Engineer: The target is a 2'-5' RNA ligase from Sphingobacterium, and the binder is a 74-residue minibinder.

Target sequence: MQIVKSIKENLKSKIGWFHSCHSLAHITICEYHADLETLSKIKKQVAEVLKYEGSQYVYFDTYNAFRNGAFYIAPALKSKQFLKKKMEAITKINISTLLSKCDEPHLTVGRDLNPEKLAVAVESFKAIDLDFFCSSIFLRKYNPAREQYDIIEEFKFGNFPKPPLEEGQLTFNF

Starting binder: SLEELLAGSPFTFFSTREEMEAYVKAAVELYKAGIPDRAFLPLENDRDDEDAAPERLKRVRKKNPNAQLVQAII

Folding the sequences together gives this model.
Amino acid sequence: MQIVKSIKENLKSKIGWFHSCHSLAHITICEYHADLETLSKIKKQVAEVLKYEGSQYVYFDTYNAFRNGAFYIAPALKSKQFLKKKMEAITKINISTLLSKCDEPHLTVGRDLNPEKLAVAVESFKAIDLDFFCSSIFLRKYNPAREQYDIIEEFKFGNFPKPPLEEGQLTFNF
Amino acid sequence: SLEELLAGSPFTFFSTREEMEAYVKAAVELYKAGIPDRAFLPLENDRDDEDAAPERLKRVRKKNPNAQLVQAII
Repeated sequence: MQIVKSIKENLKSKIGWFHSCHSLAHITICEYHADLETLSKIKKQVAEVLKYEGSQYVYFDTYNAFRNGAFYIAPALKSKQFLKKKMEAITKINISTLLSKCDEPHLTVGRDLNPEKLAVAVESFKAIDLDFFCSSIFLRKYNPAREQYDIIEEFKFGNFPKPPLEEGQLTFNF
Repeated sequence: SLEELLAGSPFTFFSTREEMEAYVKAAVELYKAGIPDRAFLPLENDRDDEDAAPERLKRVRKKNPNAQLVQAII
């Protein structure tokens, strides 16, 4: 996602350094704490869940902000629904070491912007047209020496047909 | 009022660009008037990837010294 890098560099040229100005573009799903054994279990469960997930182009068409000073790129409605479904599939894995999850998919441009810096961002960036083929999720691990997260594994969507629903599942239409 | 406009949750997003612009304009006025950053950024935890990771790592390692922080991302 080179477009996001360019937007971050443009904003940095206007307001100076800000939190995440050098971070690679990503959509955060969740965070775990894990030793090696727990991490191995997480990897297996993520891989199994993703067997039945399909790939799709995702489109981002607006800028938005959180009131906490984050400025971000938001997905179009259909892409938001797709991304939420993928994120839910991962966060529904029953692992007791989950620390946090995100329920609103977003591509962060900058964080902890004071009101004046946020105003510059909002005025400087009005339209966005960004897409990518969403076919994987990644795991990344915090590296204290670099004070950043390193990618440690990629999990591609399997696109297998979903297994049949279990007997006894009913849908009522009233 | 400006105080009412700024009272929202720190993680609420805006329905329209006009609403976002109105919020930011109000926030700038309070900021210029010397209102602390905490008034603009409510006390909700706004830490994510890198900034608060050292403290989160210390906290989880109190219970398991071998623990790491691992994220799932797209």

Where does the binder sit?

Analyst: Its C-terminal strand pairs with two target strands, around Ile29 and Arg140. Its second helix lies against the target helix carrying Pro115 and Val122, its third helix meets target Tyr142 and Tyr149, and its loops reach target Arg67 and Arg111. All structures and outcomes here are computed predictions, with no binding measured.

Engineer: Is the P42A candidate a weaker or stronger partner for the target?

Analyst: Apparently neither, by prediction. The loop proline only grazes target Arg67 and alanine has no lasting contact, so there seems little to lose. The start remains the running best.

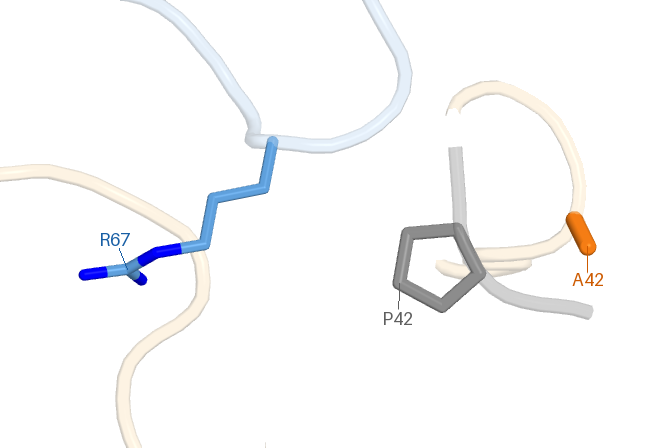
P42A near target Arg67, with the old side chain gray, the new one orange and target residues blue. Only one of the repeated predictions is pictured each time, with dashes for its possible hydrogen bonds; the text counts only contacts that most of the models share.

Engineer: Would you expect R17E with L57F to help the binder engage?

Analyst: No, the pair should hinder engagement, and it is dropped. In the second helix, Arg17 hydrogen-bonds to the backbone of target Val122 and Phe125; glutamate instead forms a salt bridge with target Lys126. In the third helix, Phe57 keeps leucine's contact with target Tyr142 and adds Pro144. Contacts with target Ala65 and Asp35 disappear elsewhere. Neither substitution can be blamed alone.

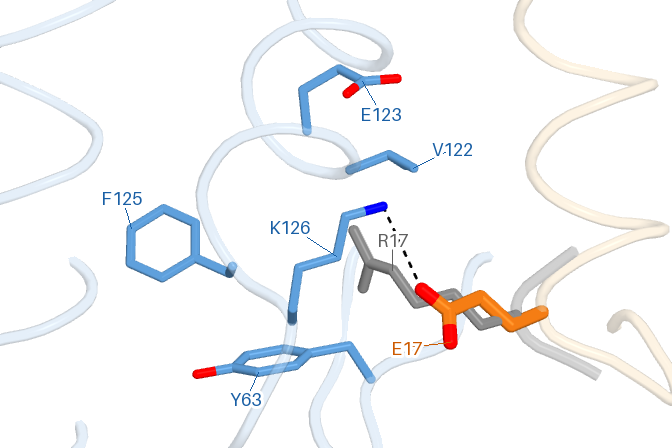
R17E beside target Val122, Phe125 and Lys126.

Engineer: Is F40N something I'd regret ordering?

Analyst: Not really; predicted binding is about the same. The loop phenylalanine rests against target Gly69, Pro115 and Leu118, while the smaller, polar asparagine just brushes Pro115. That hydrophobic contact seems dispensable.

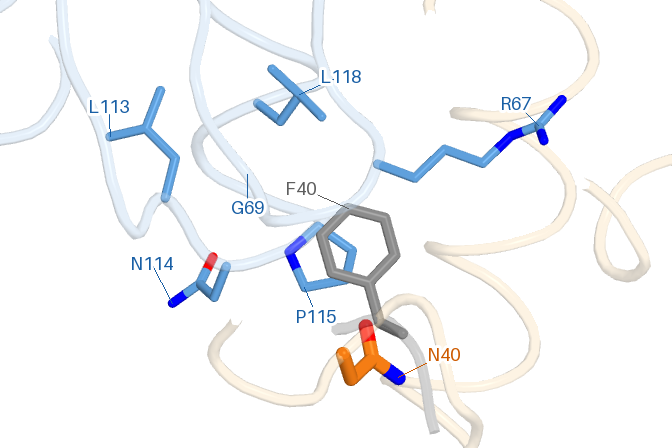
F40N near target Gly69, Pro115 and Leu118.

Engineer: Do T12S and A72L make it a weaker binder?

Analyst: No, modelled binding is unchanged. Loop residue 12 trades packing against target Arg67 for a backbone hydrogen bond. In the strand, Leu72 keeps alanine's backbone pairing with target Ile29 and Cys30 and reaches Tyr32, Val46, Ile137 and Leu139. This hydrophobic pocket apparently has spare room, without a clear reward for filling it.

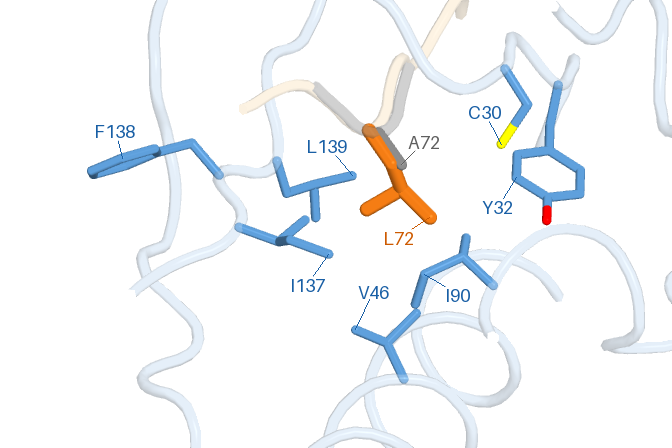
A72L among target Tyr32, Val46, Ile137 and Leu139.

Engineer: Is T12S with Q71T a weaker or stronger partner?

Analyst: Neither, the prediction suggests. Ser12 again bonds to the backbone of target Arg67. In the strand, the shorter Thr71 loses glutamine's hydrogen bond to target Glu31 but keeps those to Arg140. New bonds from binder Asp48 to target His26 and Arg140 may compensate.

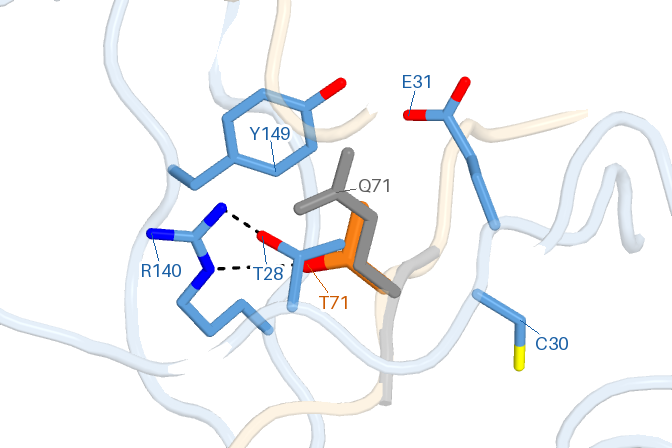
Q71T beside target Glu31, Arg140 and Tyr149.

Engineer: Should Y23Q with P42Q help engagement?

Analyst: No, predicted engagement seems unaffected. In the second helix, Tyr23 lies against target Arg67 and bonds to its backbone; glutamine offers a hydrogen bond without the ring's packing. Gln42 gives up proline's faint contact with that arginine.

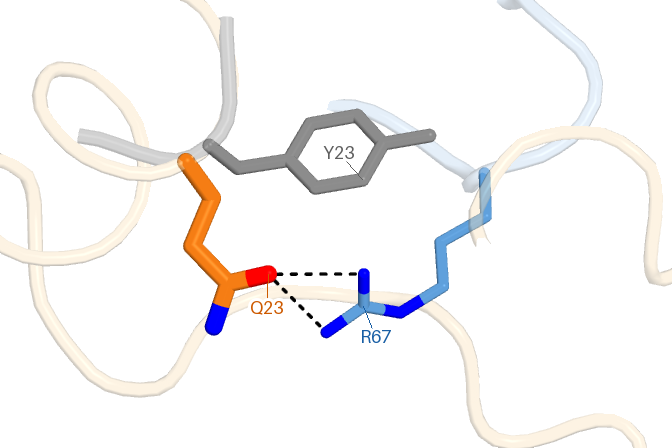
Y23Q beside target Arg67.

Engineer: Would I regret ordering D51H with I73Y?

Analyst: Not really; expected binding holds level. In the third helix, His51 stays against target His19 but loses aspartate's hydrogen bond there and its salt bridge to Arg111. In the strand, Tyr73 meets target His26, Phe138 and Arg140 just as isoleucine does, suggesting space for a ring.

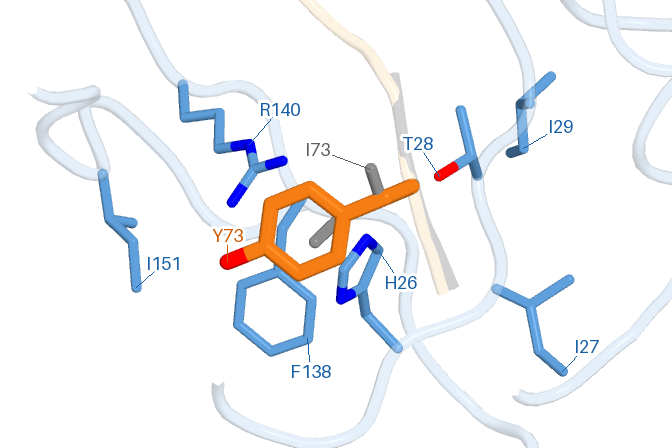
I73Y near target His26, Phe138 and Arg140.

Engineer: Do S9Q and R59F weaken the binder?

Analyst: No, computed binding stays put. Both positions are peripheral. Loop residue 9 goes from no stable contact to skimming target Arg67, and residue 59, in the third helix, loses a glancing contact with target Leu99.

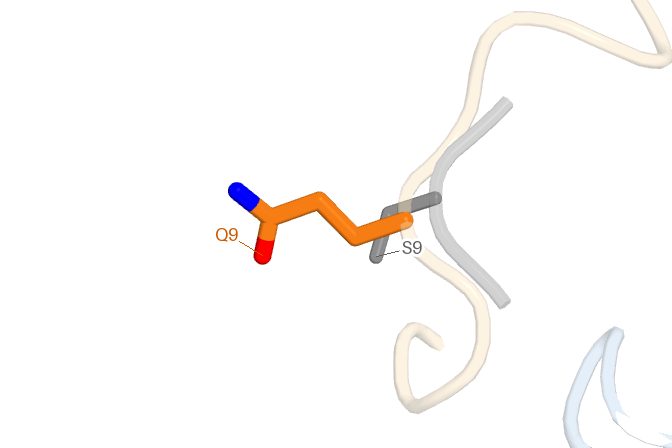
S9Q, with no target residue close enough to draw.

Engineer: Is the candidate with F13Y and D48Y weaker or stronger?

Analyst: Apparently neither, as modelled. Tyr13 keeps phenylalanine's contacts with target Phe66 and Glu104. In another binder loop, Tyr48 exchanges aspartate's salt bridge to target Arg111 for contact with Ser100, so that bridge looks nonessential.

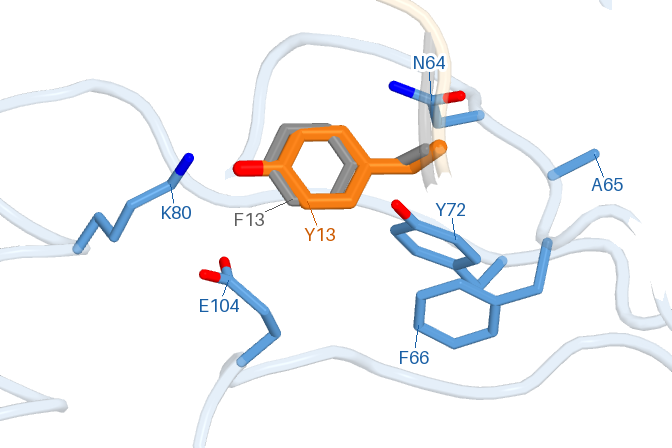
F13Y beside target Phe66 and Glu104.

Engineer: Would you expect T12S with F13E to help?

Analyst: No, engagement should be much the same. Ser12 hydrogen-bonds to target Arg67. Glu13 loses the aromatic packing and gains a hydrogen bond to target Tyr72 and a salt bridge to Lys80, possibly offset by repulsion from nearby Glu104. The start is still the running best.

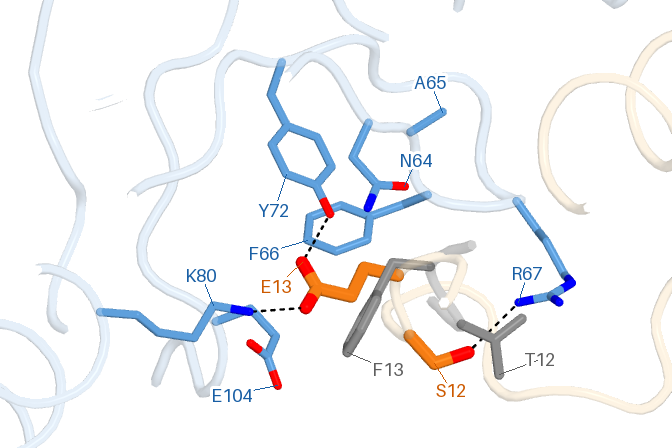
F13E and T12S near target Arg67, Tyr72, Lys80 and Glu104.

Engineer: Is F11K with R47P an order I'd regret?

Analyst: No, it improves predicted binding. Phe11 only brushes target Phe66 and Asn68, whereas lysine settles against Phe66. Arg47 has no stable partner, but proline nestles against target Thr28 and Ser100, and binder Asn45 gains a backbone hydrogen bond to that serine. Proline may stiffen its loop in a useful shape, though the two loop substitutions aren't separated. Both enter the running best.

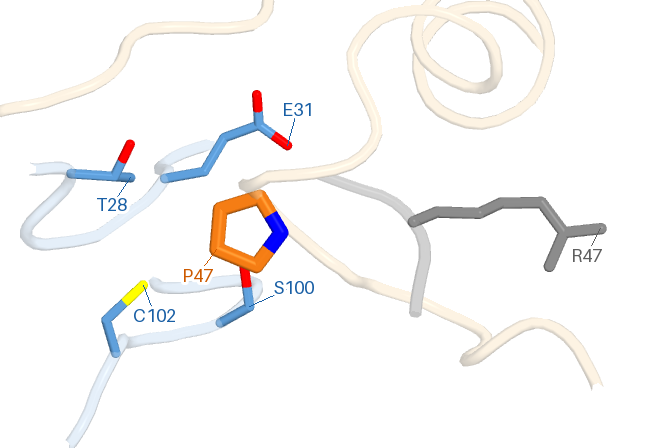
R47P near target Thr28 and Ser100, with the old binder laid onto the new pose.

Engineer: Does adding L6I and F13G make it a weaker binder?

Analyst: No, a stronger one, by prediction. In the first helix, residue 6 loses its backbone hydrogen bond to target Arg67. Gly13 gives up the ring's contacts with target Phe66 and Glu104, and its backbone bonds to Glu104 instead. Glycine's flexibility might let the loop fit better, but the credit belongs to the pair. Both carry forward.

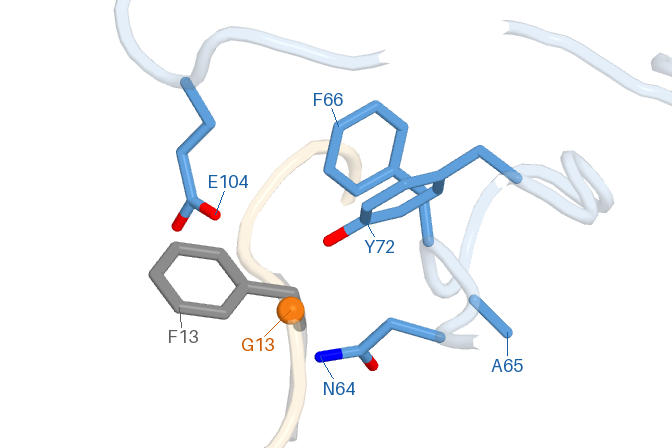
F13G near target Phe66 and Glu104.

Engineer: Is R17I with V70A a weaker or stronger partner?

Analyst: Neither, it appears from the model. Ile17 loses arginine's contacts with target Val122, Phe125 and Lys126, while binder Glu21 picks up a salt bridge to that lysine. In the strand, Ala70 loses target Leu139 but retains Leu39 and the backbone pairing with Tyr32. The arginine's hydrogen bonds therefore seem replaceable.

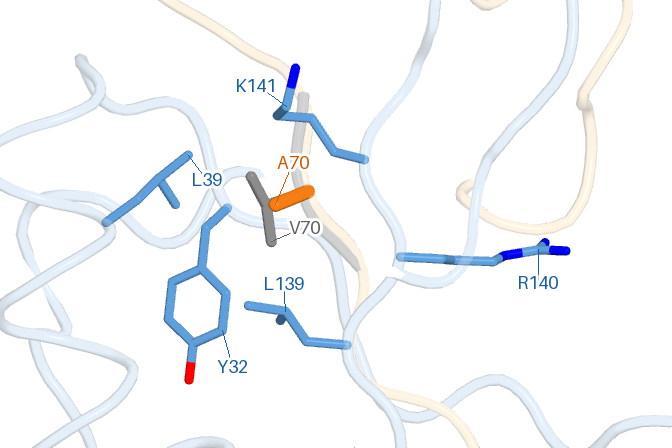
V70A near target Tyr32, Leu39 and Leu139.

Engineer: Would V70F help it engage?

Analyst: No, modelled engagement is unaffected. Phenylalanine keeps valine's contacts and adds target Ala34, Lys141 and Ile152, while binder Leu69 loses its packing against target Tyr142. Small and large side chains both preserve the backbone pairing, which may matter more than size here.

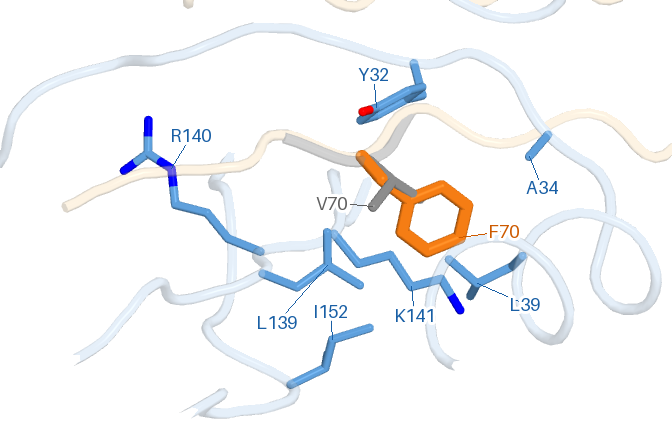
V70F among target Ala34, Leu39, Lys141 and Ile152.

Engineer: Would I regret A53F with I74Y?

Analyst: Probably; predicted binding gets worse, so neither is kept. In the third helix, Phe53 meets target Tyr142 and Tyr149 as alanine does. At the strand's end, Ile74 occupies a hydrophobic target pocket of Ile27, Ile29, Phe132, Cys134 and Ile137. Tyrosine loses Phe132, extends to target Leu83, Lys86 and Met87, and bonds to Leu83's backbone. Binder Glu50 also loses its salt bridge to target Arg140. Either added ring could be straining the fit.

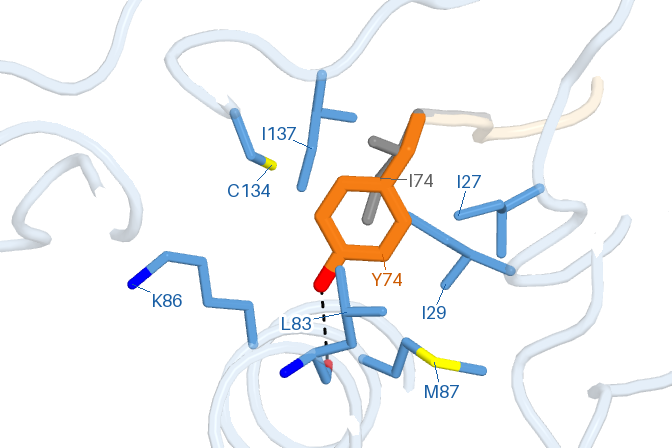
I74Y among target Ile27, Ile29, Leu83 and Met87.

Engineer: Do G8K and A39F weaken binding?

Analyst: No, it is predicted to stay level. Lys8 loses glycine's fleeting contact with target Arg67, and residue 39 has no persistent partner before or after. Neither new loop side chain appears to engage.

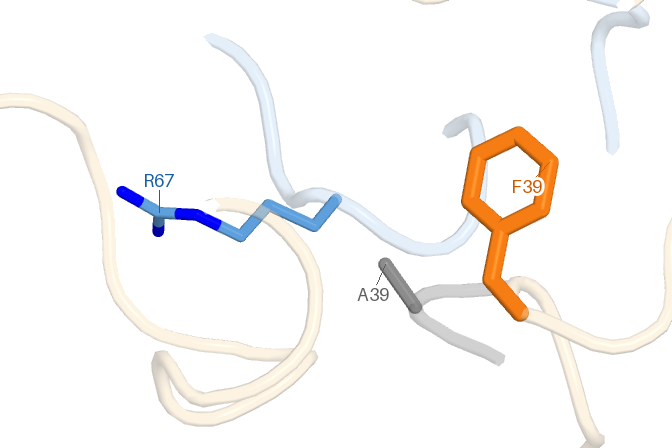
A39F near target Arg67.

Engineer: Is the D37L candidate a weaker or stronger partner?

Analyst: Stronger, the prediction indicates, and it becomes the running best. Aspartate and leucine at this loop position both merely graze target Pro115, and binder Asn45 loses its hydrogen bond to target Ser100. The contacts don't explain the gain.

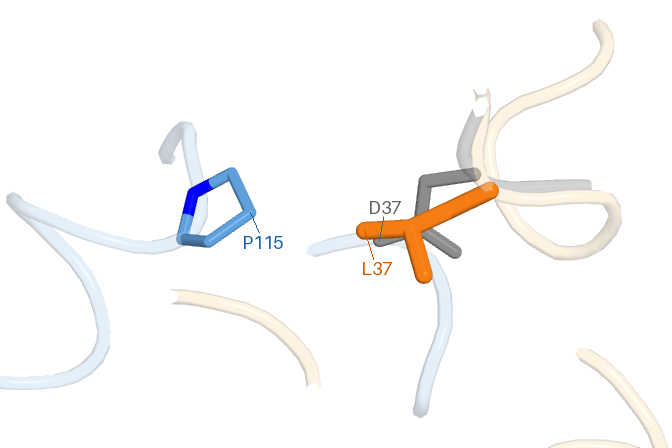
D37L near target Pro115.

Engineer: Which design ranks best overall?

Analyst: The one carrying L6I, F11K, F13G, D37L and R47P. It ranks far above the start, with a confidently predicted interface.

Its sequence: SLEELIAGSPKTGFSTREEMEAYVKAAVELYKAGIPLRAFLPLENDPDDEDAAPERLKRVRKKNPNAQLVQAII

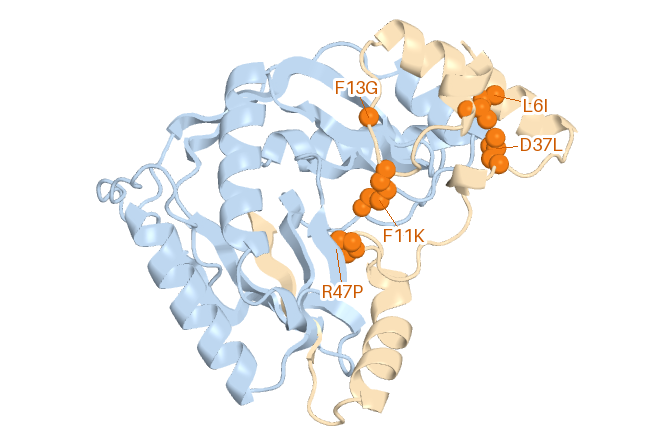
The final complex, with the target pale blue, the binder pale orange and side chains that differ from the start as orange spheres.

Engineer: So what does this target want from a binder?

Analyst: The predictions favor a strand at binder positions 68 to 74 that pairs by its backbone with target strands on both sides. Positions 70, 72 and 73 accept hydrophobic or aromatic side chains of varied size, while isoleucine suits the pocket at 74. On the second helix, binder Met20, Val24, Ala27, Val28 and Tyr31 present a largely nonpolar face. On the third, Ala53, Pro54 and Leu57 cover target Tyr142, and binder Arg56 pairs with target Glu31. Most of those helix positions are never varied, so their importance is inferred from contacts.

In the binder's loops, the predictions favor leucine at 37, proline at 47 together with lysine at 11, and glycine at 13 together with isoleucine at helix position 6. They disfavor R17E with L57F, and A53F with I74Y. Both pairs put a phenylalanine against target Tyr142, a reason for caution, though neither isolates it. Avoid adding bulk just to gain contacts: the larger strand side chains tried here bring no predicted gain in binding.